The target is L-galactose dehydrogenase, possibly just one domain of it.

Target sequence: MSIPKRKLGSTGNEVSVIGFGASPLGSVFKEIDEDEGVAAVHEAVKLGINFFDTSPFYGKTRSEQVLGRALKDIPRNKIVVATKVGRYGEQEFDFSAERVTESVNESLRRLNLDYVDIIYCHDIEFDW

Starting binder sequence: DRREEFVERNKKRGYYLELFRVDDEYFPILDQENLFAANLARILAEVLEDFSKRFGVEEFRPR

All structures and binding outcomes here are computer predictions, and none has been measured experimentally.

Q: What does Glu25Lys/Glu33Asp/Ala41Gln do to the starting design, the first reference? The binder's Glu25 forms a salt bridge with target Arg6, its loop residue Glu33 rests on target Phe29, and its helical Ala41 meets target Leu47.

A: The trial is predicted to be neutral, so the reference stays. Asp33 and Gln41 keep the same partners, while Lys25 hardly reaches Arg6. The salt bridge appears dispensable in this combination.

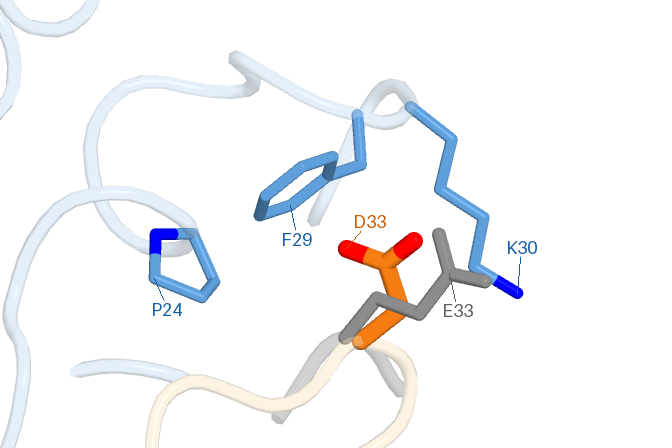
Glu33Asp beside target Pro24, Phe29 and Lys30, with the old side chain gray, the new one orange and the target blue. Only one of the repeated predictions is pictured each time, with dashes for its possible hydrogen bonds; a bond that most other predictions lack is treated as absent in the text.

Q: How does Pro28Ala fare? Pro28, in the binder's second strand, lies against target Ile18 and makes a backbone hydrogen bond with target Gly19.

A: It is predicted to improve binding and becomes the reference. Ala28 pairs with the backbones of both Val17 and Gly19. Proline has no amide hydrogen to donate, so replacing it probably completes the pairing between binder and target strands.

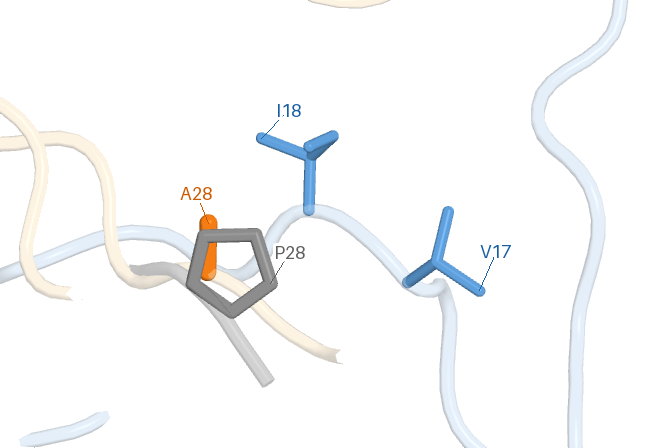
Pro28Ala near target Val17 and Ile18.

Q: What about Tyr16Val/Asp31His/Ala45Glu? The binder's Tyr16 and Asp31 both touch target Phe29, and Asp31 also meets target Pro24 and hydrogen-bonds to Ser23. Helical Ala45 grazes target Met1.

A: Computed binding holds steady, and nothing is kept. Val16 still meets Phe29, His31 adds target Gly21 and Tyr58, and Glu45 settles against Met1. The extra contacts bring no net benefit.

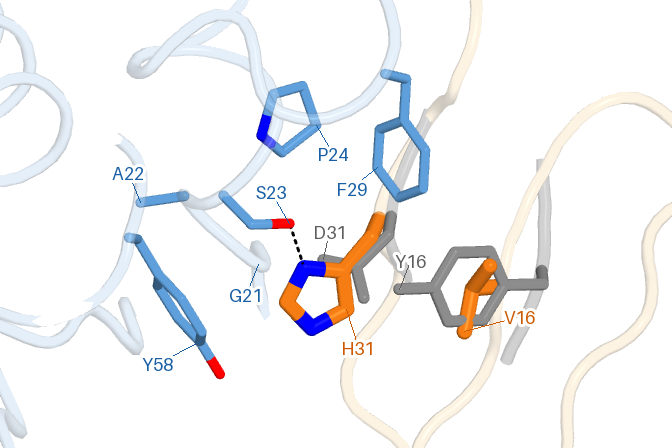
Asp31His and Tyr16Val around target Ser23, Pro24, Phe29 and Tyr58.

Q: What follows from Asp1Glu/Glu33Arg/Leu40Ser? The binder's Asp1 skims target Trp128, Glu33 touches target Phe29, and Leu40, in its second helix, nestles against target Glu43, Ala44 and Leu47.

A: The trial is expected to reduce affinity sharply and is discarded. No reliable complex emerges. Replacing a packed leucine with small, polar serine is a plausible cause, though it is not tested alone.

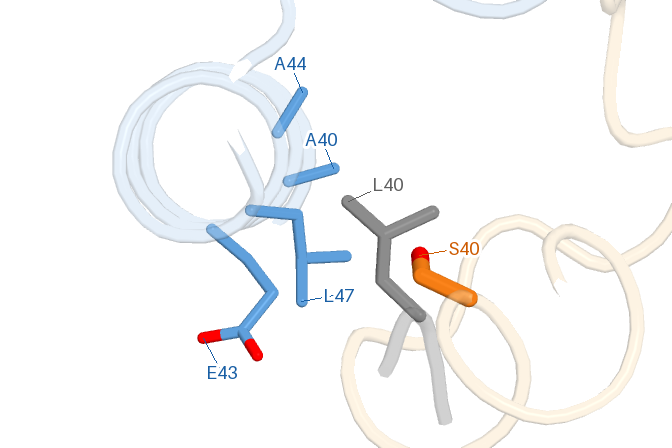
Leu40Ser facing target Ala40, Glu43, Ala44 and Leu47.

Q: Does Glu5Ser/Glu25Asp/Leu44Ile matter? The binder's Glu5 brushes target Phe126, and Glu25 pairs with target Arg6. Helical Leu44 sits among target Met1, Ile3, Ile18, Leu47 and Ile49.

A: Affinity is expected to stay about level, leaving the reference in place. Ser5 has no lasting contact, and Asp25 touches Arg6 without a salt bridge. Ile44 keeps every partner but Ile18, suggesting that this oily patch accepts a similar hydrophobic shape.

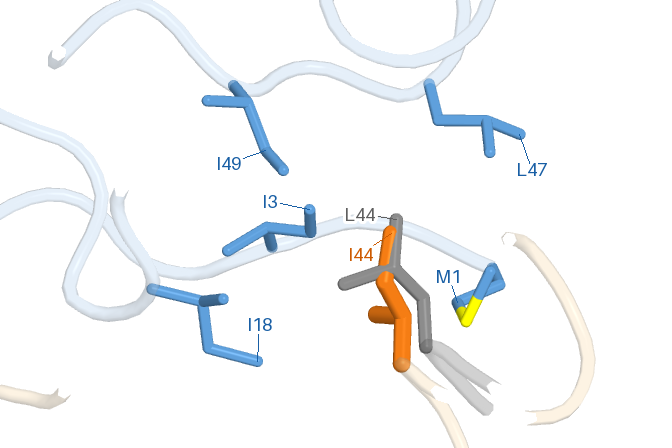
Leu44Ile among target Met1, Ile3, Ile18, Leu47 and Ile49.

Q: What is the effect of Phe20His/Phe27Leu/Ala41Trp? On the binder's strands, Phe20 lightly touches target Leu8 and Phe51, and Phe27 covers target Arg6, Leu8 and Val15. Ala41 faces target Leu47.

A: These substitutions are predicted to impair binding and are dropped. The binder's placement becomes uncertain. A smaller side chain at 27, polarity at 20 or crowding at 41 could each contribute.

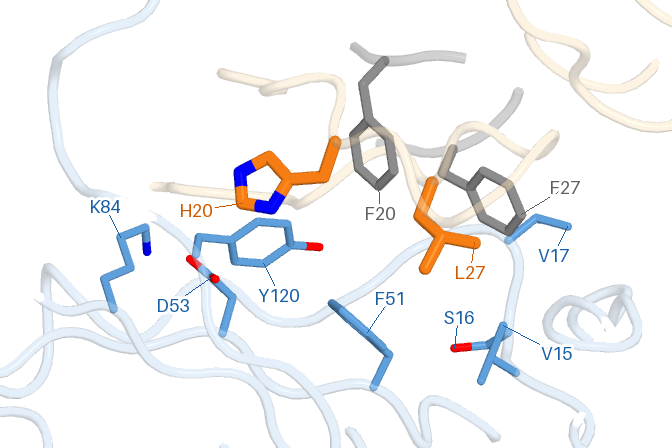
Phe27Leu and Phe20His near target Val15, Val17, Phe51 and Asp53.

Q: And Glu25Trp alone? Glu25, on the binder's second strand, lies along target Arg6 and pairs with its charge.

A: Computed binding goes down, no dependable pose is found, and the reference stands. Variants with Lys25 or Asp25 tolerated losing the salt bridge, so the trouble more likely lies in tryptophan's bulky, nonpolar ring.

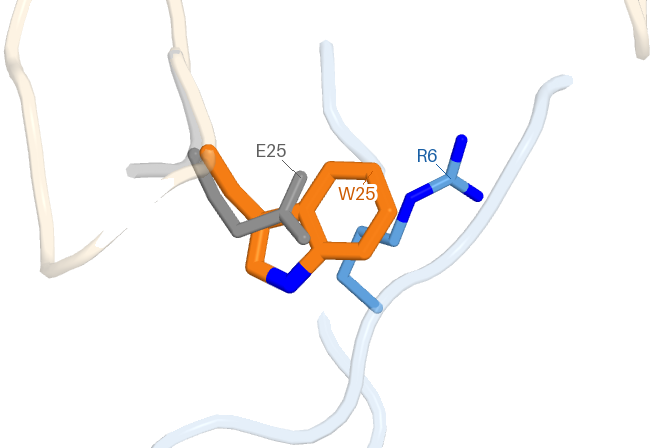
Glu25Trp next to target Arg6.

Q: Where does Glu25Pro/Ala45Met/Leu48Met lead? The binder's Glu25 pairs with target Arg6. In its second helix, Ala45 grazes target Met1, and Leu48 contacts target Met1, Ile3 and Ile18.

A: The set is predicted to be strongly deleterious and is rejected. With no trustworthy pose, the cause is open. Proline may distort the strand, or the longer methionines may fit poorly.

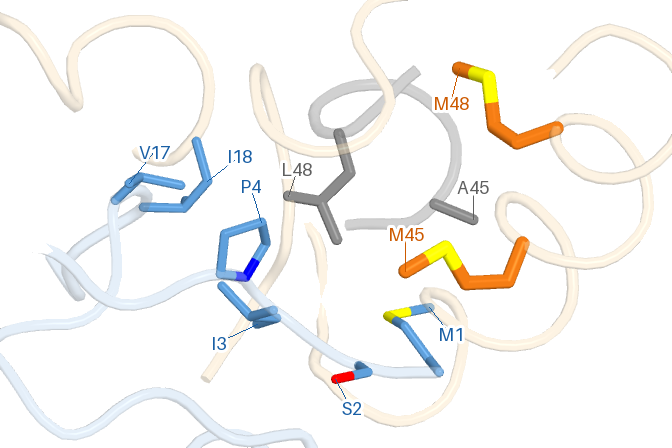
Leu48Met and Ala45Met, laid onto the reference pose, near target Met1, Ile3, Pro4 and Ile18.

Q: How does Phe27Trp/Gln32Ile compare? The binder's Phe27 lies over target Arg6, Leu8 and Val15, while Gln32 just reaches target Phe20, Pro24 and Phe29.

A: The pair is predicted to be neutral and is not retained. Trp27 extends to target Lys7 and Val17 and hydrogen-bonds to the Val15 backbone, while Ile32 stays peripheral. The larger ring seems to fit, without an overall gain.

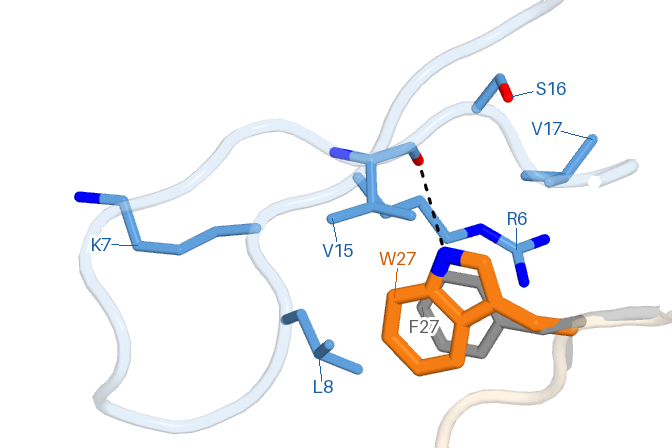
Phe27Trp against target Arg6, Lys7, Leu8, Val15 and Val17.

Q: What happens with Phe27Trp/Glu33Pro/Arg54Ser? The binder's Phe27 again starts on target Arg6, Leu8 and Val15, and Glu33 on target Phe29. Helical Arg54 has no stable partner on the target.

A: Computed binding goes up, and all three enter the reference. Trp27 repeats its wider contacts, Pro33 rests on Phe29, and Ser54 remains free. Binder Tyr26 gains a backbone hydrogen bond to Arg6. Proline may steady the loop, but no single substitution can take the credit.

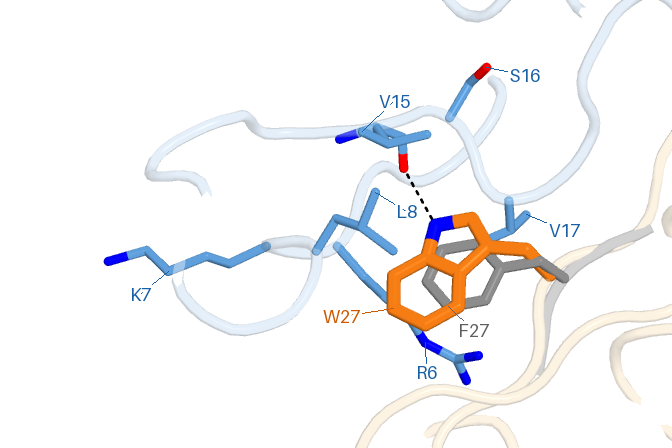
Phe27Trp beside target Arg6, Leu8, Val15 and Val17.

Q: What comes of Asp31His/Asn34Asp/Ala41Gly? The binder's Asp31 touches target Gly21 and hydrogen-bonds to target Ser23. Its loop residue Asn34 hydrogen-bonds to target Lys30, and Ala41 meets target Leu47.

A: This trial is expected to enhance affinity and is carried forward. His31 retains Gly21 and one Ser23 bond and reaches target Tyr58, while Asp34 and Gly41 barely meet the target. The added ring contact may help, but His31 also appeared in a neutral trial, so the contacts do not settle the cause.

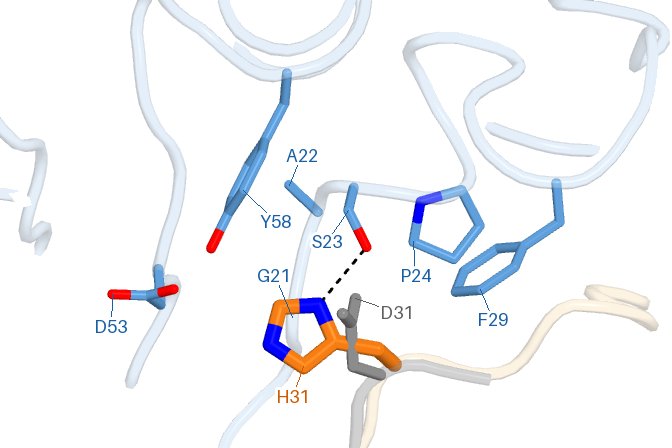
Asp31His near target Gly21, Ser23 and Tyr58.

Q: What does Ala37Gly/Leu44Asp/Ala45Ser do to the binder's second helix? Ala37 touches target Ala39 and Glu43, Leu44 sits against target Met1, Ile18, Leu47 and Ile49, and Ala45 skims Met1.

A: Computed binding goes down steeply, and the variant is set aside. It has no credible docked position. Burying aspartate's charge where leucine and isoleucine fit is probably costly, and glycine and serine may also weaken the helix.

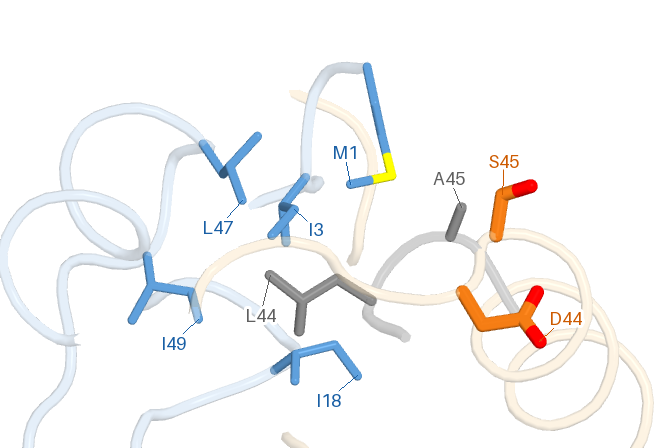
Leu44Asp and Ala45Ser, overlaid on the reference pose, by target Met1, Ile18, Leu47 and Ile49.

Q: How about Tyr26Trp/Phe36Asn? The binder's Tyr26 makes a backbone hydrogen bond to target Arg6, and its loop residue Phe36 leans on target Glu36.

A: The pair is predicted to be beneficial and gives a new reference. Trp26 keeps the bond, and Asn36 largely lets go of Glu36. Binder His31 and Leu35 gain contact with target Pro24, and binder Tyr16 with target Phe29, though other contacts fade. The substituted residues' own contacts do not explain the gain.

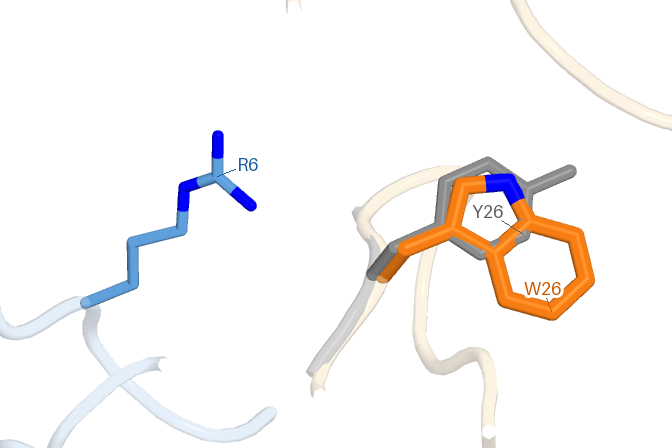
Tyr26Trp beside target Arg6.

Q: What results from Glu25Leu/Trp26His? Both binder residues engage target Arg6, Glu25 through packing and a salt bridge, and Trp26 through a backbone hydrogen bond.

A: Binding is predicted to be impaired, so the reference is unchanged. Leu25 touches Arg6 without pairing charges, and His26 keeps the bond. This fits a preference for polar residues at 25, although the smaller ring at 26 could also matter.

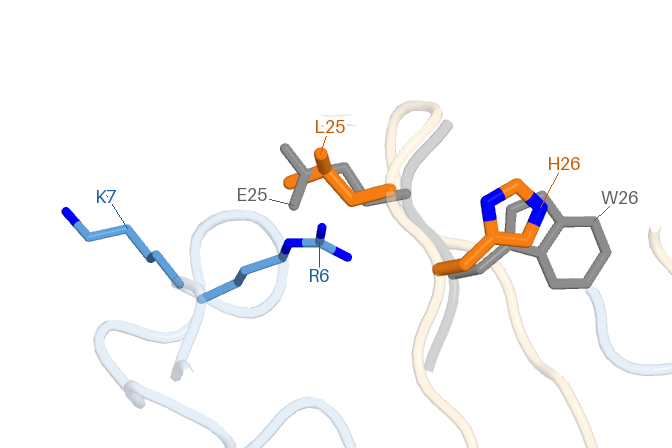
Glu25Leu and Trp26His near target Arg6 and Lys7.

Q: What does Glu18Arg/Ala28Arg bring? Glu18, on the binder's first strand, touches target Phe126 and lies near the like-charged target Asp53. Ala28 pairs with the backbones of target Val17 and Gly19.

A: A large drop in affinity is expected, and neither is kept. Arg18 moves to target Asp127, while Arg28 preserves the backbone bonds and presses on target Ile18. A long, charged side chain may suit that hydrophobic spot poorly, outweighing any relief from repulsion at 18.

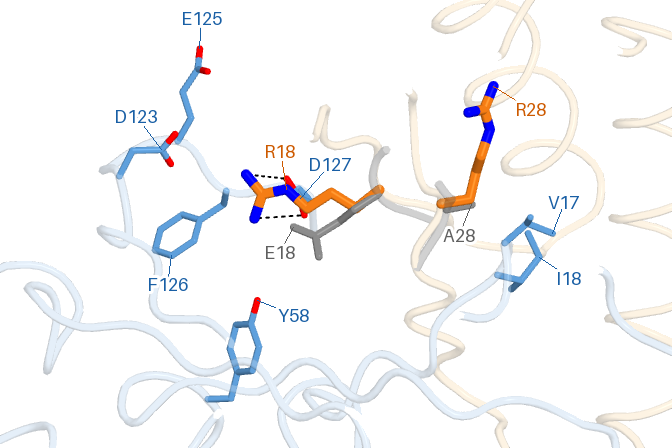
Glu18Arg and Ala28Arg with target Val17, Ile18, Phe126 and Asp127.

Q: How does Val22Tyr/Trp27Ile/His31Phe perform? The binder's Val22 touches target Leu8. Trp27 spans target Arg6, Lys7, Leu8, Val15 and Val17, and His31 meets target Gly21, Ser23, Pro24, Phe29 and Tyr58.

A: The trial is predicted to impair binding severely and is not adopted. Tyr22 stays on Leu8, but Ile27 reaches only Leu8 and Val15 and loses the hydrogen bond to Val15. Phe31 loses Phe29 and cannot hydrogen-bond to Ser23. These losses probably add up.

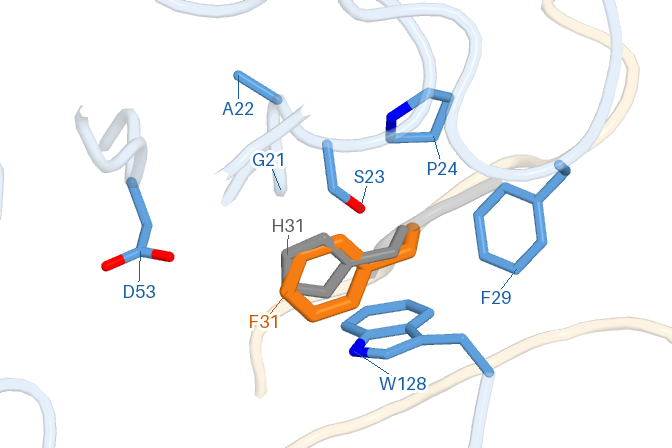
His31Phe among target Gly21, Ser23, Pro24 and Phe29.

The best design overall is the reference reached with Tyr26Trp/Phe36Asn. It is confidently placed and predicted to bind far better than the start, carrying Tyr26Trp/Phe27Trp/Pro28Ala/Asp31His/Glu33Pro/Asn34Asp/Phe36Asn/Ala41Gly/Arg54Ser.

Final binder sequence: DRREEFVERNKKRGYYLELFRVDDEWWAILHQPDLNAANLGRILAEVLEDFSKSFGVEEFRPR

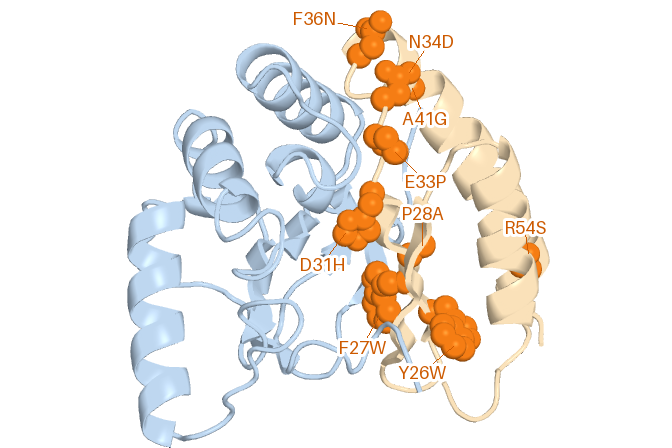
The whole final complex, with the target pale blue, the binder pale orange and side chains that differ from the start as orange spheres.

For this target, the predictions favor a binder strand whose residues 28 and 30 pair with the backbone of target Val17, Gly19 and Gly21. Position 28 does best small and with a free amide hydrogen, and Pro28Ala is the only gain traced to one substitution. Along that strand, they favor a polar residue at 25 beside target Arg6, an aromatic at 27 over target Leu8 and Val15, and a hydrogen-bonding side chain at 31 for target Ser23. The binder's helix is best left hydrophobic at 40, 44 and 48, covering target Leu47, Ile49 and Ile18.

The predictions disfavor tryptophan at binder position 25. With less certainty, since these came in combinations, they also disfavor leucine or proline at 25, aliphatic residues at 27, arginine at 28, phenylalanine at 31, and polar or charged residues at 40 and 44.